The target is the large ribosomal subunit protein uL24 from Mycobacterium ulcerans. Its site spans strands, loops and a short helical stretch, and sets a hydrophobic patch among lysine and arginine side chains.

Target sequence: MKVHKGDTVLVVSGKDKGAKGKVLQAYPERNRVLVEGVNRIKKHTAISTNQRGAKSGGIVTQEAPIHVSNVMVVDSDGKPTRIGYRVDEETGKRVRISKRNGKDIQA

Starting antibody Fv: VH: QVQLVQSGAEVKKPGASVKVSCKASGYTFTKDSINWMRQAPGQGLEWMGWIFPGARRTKYADKFQGRVTFTLDTSISTAYMELSRLRSDDTAVYYCARGDFNLGFVVTYWGQGTLVTVSS VL: DVVMTQSPLSLPVTLGQPASISCRSSQSLLARNGDNFLHWYLQKPGQSPQLLIYKASNRFSGVPDRFSGSGSGTDFTLKISRVEAEDVGVYYCMQTLEGPSTFGQGTKLEIK

The predicted pose of the binder on its target:
């Protein structure tokens, strides 16, 4: 799966089409990603009471995963891009770059 | 001026493949997507999918998954659509069209169309 | 798939009179950012489709101001304030919010 945790992505299909957000979590086995501020749904959770009488739960809004086919990785200019690589001199490891602008793809 | 010029009409037998070309000019080829549609004789329009040269991403409509392949040659600003295992109900005019990224991938300019006839 | 339903399917119009075409989707085309991903095309006889209106109400470059679009969510309308001979053809609505993108059946506009 080409989309990684920490990438900024553009939503290209669905109710959040046009939104940009950071990937909070990737689910490679299901081809899904959790994107900050995207696909926010209402979830009914159990209401619990702590020792002090404070309540938690009920109806909360949270991100739900979306299919990776509905997003594109964007570079530092916010433009969709192909992913390239450079070798980091300090670590010797490959670092993902935008082939569009030559800059790193990093959070 | 934006222009999309497609290859000429083709006649194929069932089971064959066809490859339609689409040469783009008048805009930066890698900034926008290329969408593919078809129109059977006397019928409406059907979306087949798109390719985005800039990100090398493709999306195929489920109906065509496994039979259609979109490719490109960026050196000549050309997109290709190949449809395999042709059937008589694949007879249609096939269109390429520019999906304008700045408008949210809105399909704007269309090629002239390529008639593909599949006859037994 | 999102089903797009146009009405009428056939629209004879007297030259110079207004025309109105309806497009209804089986689900909302309104994105969270406020855009409706519904577009209108004209296919003139023997020609490729051409974009008229994008995102429900925006006229594309070069489209005469007698064409206008309106609506949101599931109900959309294309209006021509004064039909001209060059407006003859088949009009299609298209949604691009949900994959696969889908078209209406078409509305054939003719001068009577």
């Amino acid at each position: 799966m080409k989309v990684h945790k920490g990438d900024t992505v553009l939503v290209v299909s669905g109710k959040d089409k046009g939104a940009k957000g950071k990937v909070l979590q990737a689910y490679p086995e299901r081809n899904r990603v959790l994107v900050e501020g995207v696909n926010r749904i209402k979830k009914h959770t159990a209401i619990s009471t702590n020792q002090r009488g404070a309540k938690s739960g009920g109806i909360v809004t949270q991100e739900a995963p979306i299919h990776v086919s509905n997003v594109m990785v964007v570079d530092s200019d916010g433009k969709p891009t192909r992913i390239g690589y450079r070798v980091d001199e300090e670590t010797g490891k490959r670092v993902r770059i935008s082939k569009r602008n030559g800059k790193d793809i990093q959070a | 001026q934006v222009q999309l010029v497609q290859s000429g009409a083709e006649v194929k037998k069932p089971g064959a493949s066809v490859k339609v070309s689409c040469k783009a000019s008048g805009y930066t080829f890698t900034k926008d997507s290329i969408n593919w549609m078809r129109q059977a004789p006397g019928q409406g329009l059907e979306w087949m999918g798109w390719i985005f040269p800039g990100a090398r991403r493709t999306k195929y409509a489920d109906k065509f998954q496994g039979r259609v392949t979109f490719t490109l040659d960026t050196s000549i600003s050309t997109a290709y659509m190949e449809l395999s295992r042709l059937r008589s109900d694949d007879t249609a005019v096939y269109y390429c069209a520019r999906g304008d990224f700045n408008l949210g991938f809105v399909v704007t300019y269309w090629g002239q169309g390529t008639l593909v006839t599949v006859s037994s | 798939d999102v089903v797009m339903t146009q009405s009428p399917l056939s629209l004879p119009v007297t030259l110079g009179q207004p025309a109105s075409i309806s497009c209804r989707s089986s689900q909302s085309l309104l994105a969270r950012n406020g855009d409706n991903f519904l577009h209108w095309y004209l296919q003139k006889p023997g020609q490729s489709p051409q974009l008229l209106i994008y995102k429900a109400s925006n006229r594309f470059s070069g489209v005469p101001d007698r064409f206008s679009g309106s609506g949101s969510g599931t109900d959309f309308t294309l209006k021509i304030s004064r039909v001209e001979a060059e407006d003859v053809g088949v009009y299609y609505c298209m949604q691009t919010l949900e994959g696969p993108s889908t078209f209406g059946q078409g509305t054939k506009l003719e001068i009577k």

Residues are numbered sequentially along each chain, not by an antibody scheme. All complexes here are models, and the binding outcomes are predicted from them rather than measured.

Round 1 puts leucine in place of heavy-chain Phe52 and aspartate in place of heavy-chain Gly104, and the modelled interaction gets weaker. Phe52 rested against target Met72 and Pro80, while the Gly104 backbone hydrogen-bonded to target Lys17. The variant has no reliable pose, so its contacts cannot show which mutation is responsible.

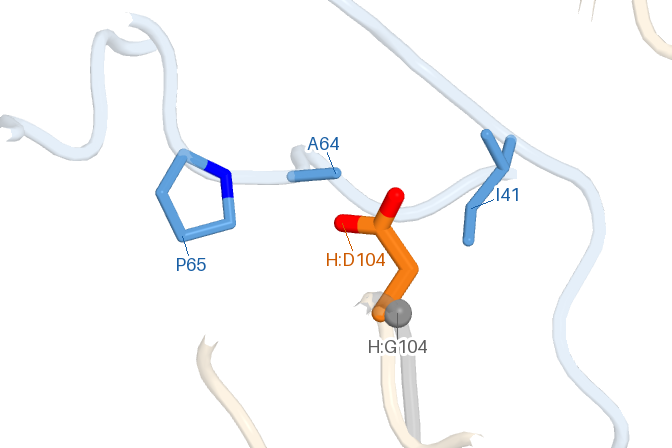
Aspartate in place of heavy-chain Gly104 near target Ile41, Ala64 and Pro65, with the binders superimposed, the old residue gray, the new one orange and the target blue. Each close-up shows one of several predicted models, with close polar atoms joined by dashes; a bond that most other predictions lack is treated as absent in the text.

Round 2, again from the start, tries tryptophan in place of light-chain Phe37 and lysine in place of light-chain Glu98. The pair is computed to be unfavorable. Phe37 lay against target Lys17, and Glu98 grazed target Ser13 to Lys15. Extra bulk or positive charge may suit this basic loop poorly, though the new placement is too uncertain to tell.

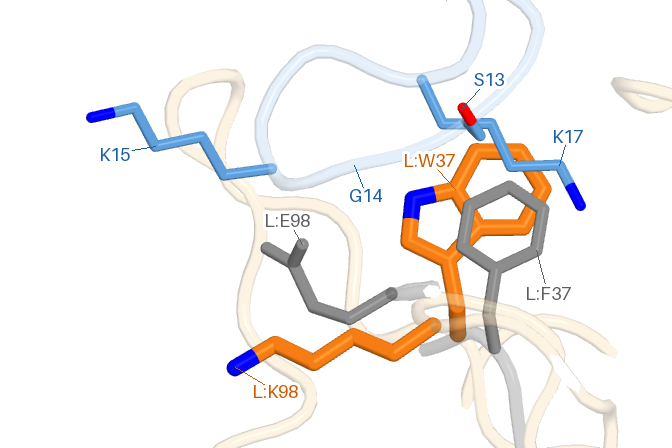
Tryptophan in place of light-chain Phe37 and lysine in place of light-chain Glu98, with target Ser13, Gly14, Lys15 and Lys17.

In round 3 the heavy chain takes methionine in place of Phe52, aspartate in place of Ala55, serine in place of Arg57 and isoleucine in place of Phe105. The modelled interface deteriorates. Arg57 hydrogen-bonded to the backbone of target Ser69 and Val71, which serine is probably too short to reach, and the Phe52 ring is also gone. The other two residues made only glancing contact. No dependable pose emerges to separate these effects.

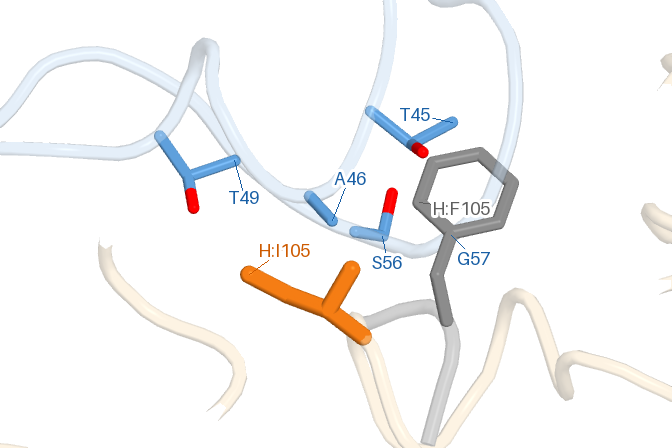
Isoleucine in place of heavy-chain Phe105, binders superimposed, with target Thr45, Ala46, Thr49 and Ser56.

Round 4 combines glutamate in place of heavy-chain Phe52, tyrosine in place of heavy-chain Phe105, glutamine in place of light-chain Arg32 and tyrosine in place of light-chain Phe37. The modelled interaction weakens. Arg32 formed a salt bridge with target Asp16 that glutamine cannot make, and glutamate brings charge to a position that faced hydrophobic residues. Either could matter, but the new contacts are uncertain.

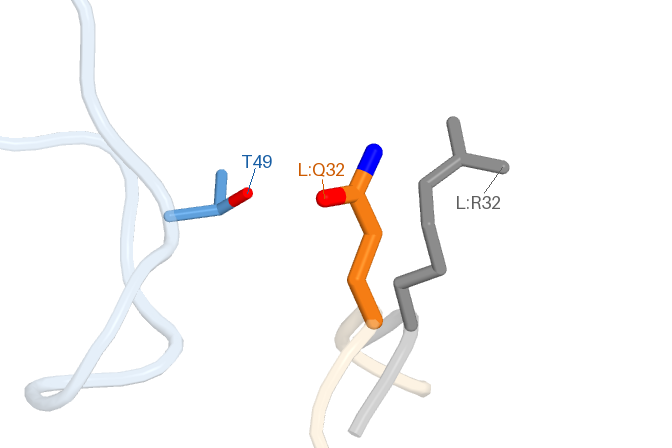
Glutamine in place of light-chain Arg32, binders superimposed, with target Thr49.

Round 5 brings lysine in place of heavy-chain Phe101, tyrosine in place of heavy-chain Phe105, isoleucine in place of light-chain Arg32 and glutamine in place of light-chain Glu98. This set is computed to be unfavorable. It removes both the Phe101 ring, which covered target Leu10 and Pro80, and the Arg32 charge. These are plausible costs, although the model cannot place the variant with confidence.

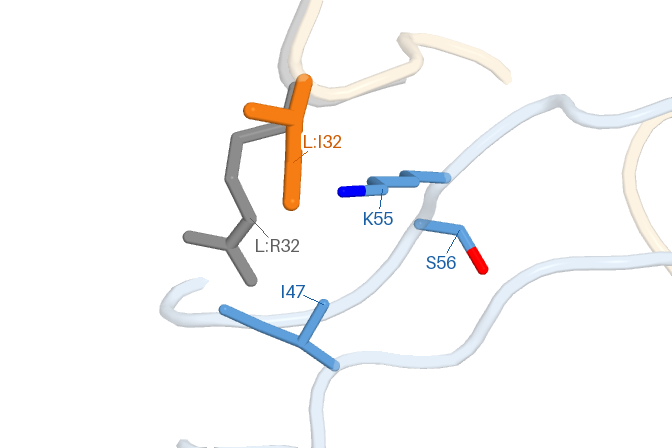
Isoleucine in place of light-chain Arg32, binders superimposed, with target Ile47, Lys55 and Ser56.

With glutamate in place of heavy-chain Gly54 and serine in place of light-chain Leu97 in round 6, the modelled interface deteriorates. Both original residues made backbone hydrogen bonds, Gly54 to target Arg82 and Leu97 to target Ser13 and Gly14. Leu97 also pressed against that glycine, and serine offers less surface to do so. The new pose is unreliable, and the start remains the running best.

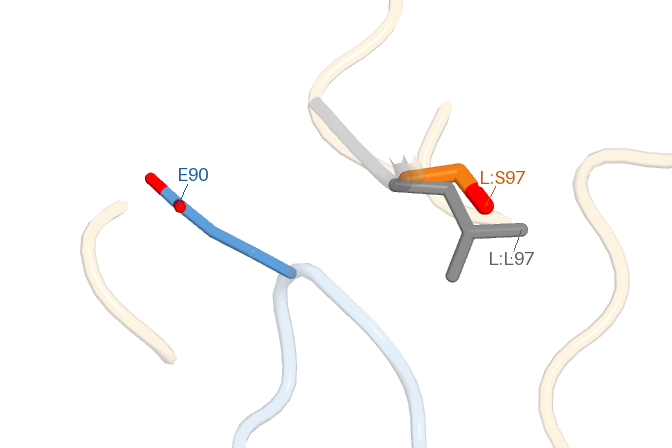
Serine in place of light-chain Leu97, binders superimposed, with target Glu90.

Round 7 introduces proline in place of heavy-chain Ala55, isoleucine in place of heavy-chain Arg57 and tyrosine in place of light-chain Phe37. The modelled interaction gets much stronger. Where alanine only brushed the target, proline sits against target Pro80 and Thr81, and it may also stiffen its own loop. Isoleucine trades the arginine's hydrogen bonds for packing against target Met72, while tyrosine keeps the contact with target Lys17. No mutation is isolated, and all three carry forward.

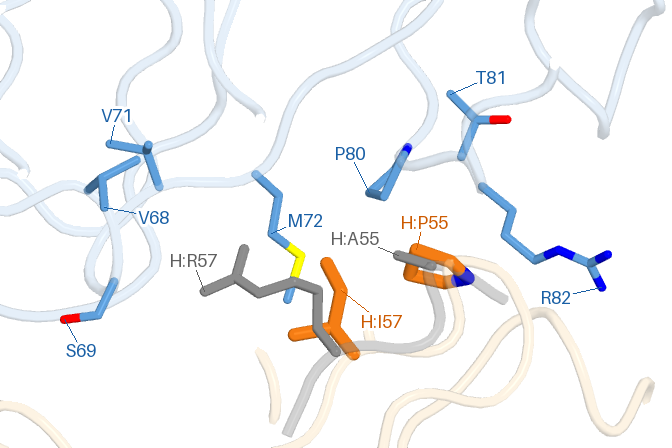
Isoleucine in place of heavy-chain Arg57 and proline in place of heavy-chain Ala55, with target Ser69, Val71, Met72, Pro80 and Thr81.

Round 8 puts aspartate in place of Lys31, arginine in place of Ile57 and threonine in place of Gly104 on the heavy chain, with serine in place of light-chain Thr96. The modelled interface improves. Arg57 regains its hydrogen bonds and also lies along target Met72, although heavy-chain Phe105 loses its packing there. Thr104 packs against target Lys17 where glycine gave a backbone hydrogen bond, and Ser96 keeps its own backbone bond to that lysine. Lys31 had no consistent partner, whereas Asp31 skims target Lys79, perhaps a better charge match. All four join the running best.

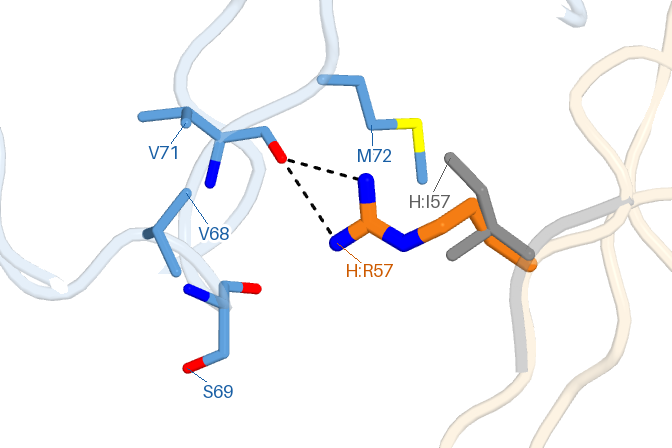
Arginine in place of heavy-chain Ile57, with target Val68, Ser69, Val71 and Met72.

Round 9 tests alanine in place of Gly54, isoleucine in place of Arg57 and aspartate in place of Thr104 on the heavy chain, plus tryptophan in place of light-chain Tyr37. The combination is computed to be strongly unfavorable. Thr104 and Tyr37 both lay against target Lys17, and Ile57 was accommodated earlier, so suspicion falls on the lysine's surroundings. Asp104 and Trp37 also appeared in rounds 1 and 2 respectively, but without a trustworthy pose this remains an inference.

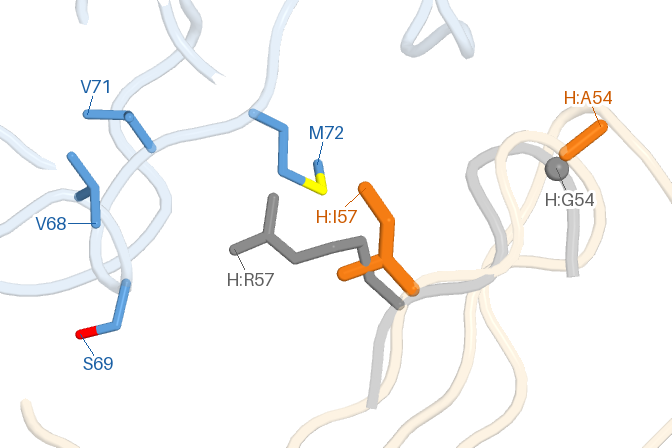
Isoleucine in place of heavy-chain Arg57 and alanine in place of heavy-chain Gly54, with target Val68, Ser69, Val71 and Met72.

Round 10 has leucine in place of Phe52, isoleucine in place of Pro55 and threonine in place of Arg57 on the heavy chain, and serine in place of light-chain Arg32. The modelled interaction gets far weaker. Leu52 and Ile55 preserve the old packing, with Ile55 also reaching target Arg82 as heavy-chain Arg56 loses its packing there. Thr57, however, makes no lasting contact, and Ser32 reduces the salt bridge with target Asp16 to a hydrogen bond. Losing the two arginines probably outweighs the contacts gained elsewhere.

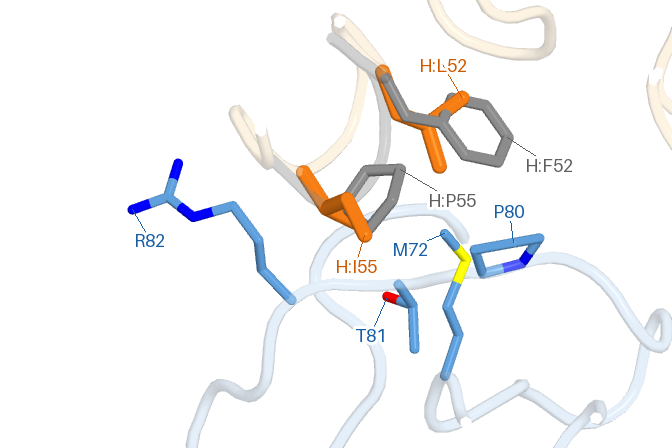
Isoleucine in place of heavy-chain Pro55 and leucine in place of heavy-chain Phe52, with target Met72, Pro80, Thr81 and Arg82.

In round 11, alanine in place of heavy-chain Gly54, valine in place of heavy-chain Pro55 and aspartate in place of light-chain Ser96 are computed to be slightly unfavorable. The Ala54 backbone bonds to target Arg82, which Gly54 by now only grazes. Valine adds target Met72 to proline's partners, and Asp96 adds a salt bridge with target Lys17. Heavy-chain Arg57 slips off the methionine, but on balance the contacts do not explain the small decline.

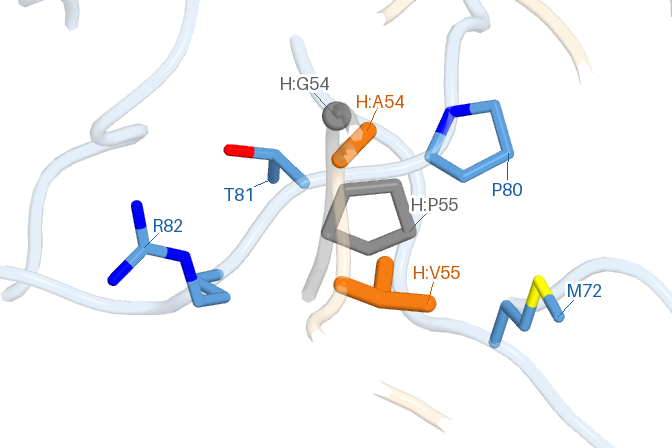
Valine in place of heavy-chain Pro55 and alanine in place of heavy-chain Gly54, with target Met72, Pro80, Thr81 and Arg82.

Round 12 uses lysine in place of heavy-chain Phe105, aspartate in place of light-chain Ala31 and glutamine in place of light-chain Tyr37. The modelled interface deteriorates sharply, and the binder sits differently. Phe105 lightly touched target Leu10 and Val12, whereas Lys105 pairs with target Asp88 and Glu90. Both light-chain positions lose contact with the loop bearing target Lys17. The new salt bridges seem a poor exchange for the original fit.

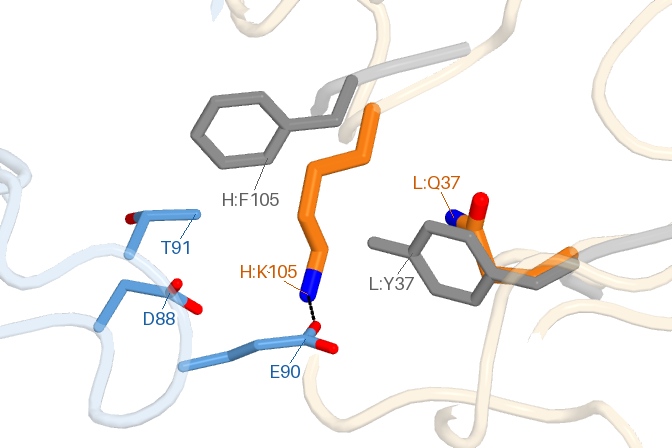
Lysine in place of heavy-chain Phe105 and glutamine in place of light-chain Tyr37, binders superimposed, with target Asp88, Glu90 and Thr91.

Round 13 sets glutamate in place of heavy-chain Arg57 and glutamine in place of light-chain Glu98, leaving the modelled interaction essentially unchanged. Glu57 still lies against target Met72 and forms a salt bridge with target Lys2, while heavy-chain Lys59 takes over a hydrogen bond to the backbone of target Ser69. These contacts may make up for the arginine's. Position 98 stays peripheral, and the round 8 design remains the running best.

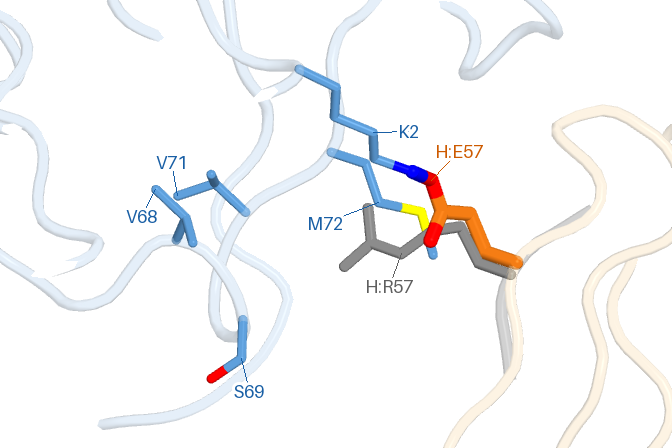
Glutamate in place of heavy-chain Arg57, with target Lys2, Ser69, Val71 and Met72.

Round 15 is the label the sequence would reach only after one more variant, so take round 14 first: asparagine in place of light-chain Arg32 and glutamine in place of light-chain Ser96. The modelled interaction becomes much weaker. Arg32 engaged target Lys15 and Asp16, and Ser96 bonded to target Lys17, so both mutations fall on the same target loop. A lost salt bridge or crowding near Lys17 could be responsible, but the pose is too uncertain to decide.

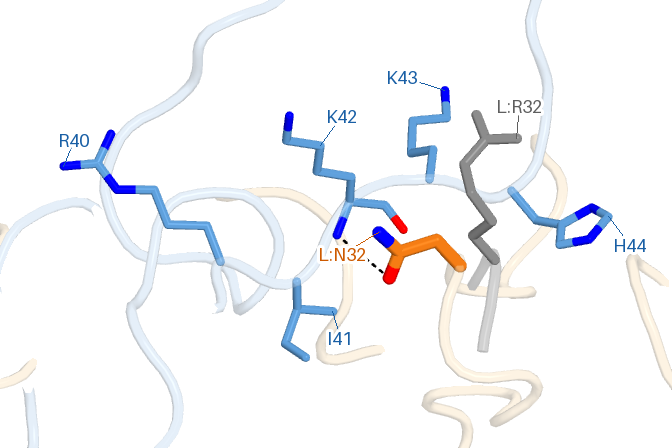
Asparagine in place of light-chain Arg32, binders superimposed, with target Arg40 through His44.

With phenylalanine in place of light-chain Tyr37 and aspartate in place of light-chain Gly99 in round 15, the modelled interface improves slightly. Phenylalanine covers target Lys17 as tyrosine did, suggesting that the hydroxyl is dispensable. Asp99 just reaches target Ser13, where glycine had no regular contact, and heavy-chain Phe105 settles against target Val12. Both mutations are kept.

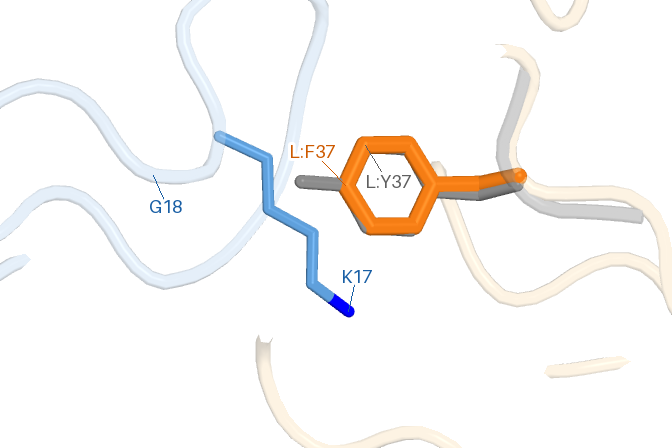
Phenylalanine in place of light-chain Tyr37, with target Lys17 and Gly18.

The round 15 design is the best overall, with a modelled interaction far stronger than the start's. It differs from the start by heavy-chain Asp31, Pro55 and Thr104 and light-chain Ser96 and Asp99.

Final sequence: VH: QVQLVQSGAEVKKPGASVKVSCKASGYTFTDDSINWMRQAPGQGLEWMGWIFPGPRRTKYADKFQGRVTFTLDTSISTAYMELSRLRSDDTAVYYCARGDFNLTFVVTYWGQGTLVTVSS VL: DVVMTQSPLSLPVTLGQPASISCRSSQSLLARNGDNFLHWYLQKPGQSPQLLIYKASNRFSGVPDRFSGSGSGTDFTLKISRVEAEDVGVYYCMQSLEDPSTFGQGTKLEIK

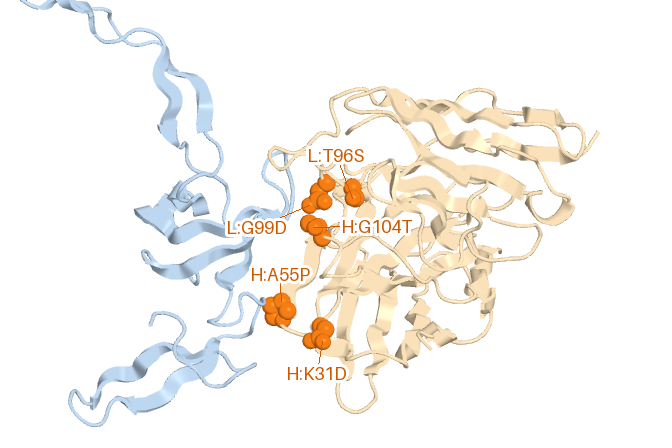
The whole final complex, with the target pale blue, the binder pale orange and the side chains that differ from the start as orange spheres.

The predictions favor a binder that covers target Leu10, Val12, Met72 and Pro80 with nonpolar surface, supplied here by heavy-chain Trp50, Phe52, Pro55, Phe101 and Phe105. Heavy-chain position 57 appears to need a side chain that reaches target Met72 more than it needs a particular charge, as arginine, glutamate and isoleucine can each make that contact. Around target Lys17, the favored arrangement is phenylalanine or tyrosine at light-chain 37, threonine at heavy-chain 104 and a small residue at light-chain 96. Light-chain Arg32 and Leu97 hold the rest of that loop through target Gly14, Lys15 and Asp16.

The predictions argue against replacing light-chain Arg32 or heavy-chain Phe52, putting charge on the heavy-chain aromatic positions, or shortening heavy-chain 57 to serine or threonine. Tryptophan or glutamine at light-chain 37 and aspartate at heavy-chain 104 likewise appear only in variants predicted to be weaker. Each of these came with other mutations, so the cautions rest on patterns across variants.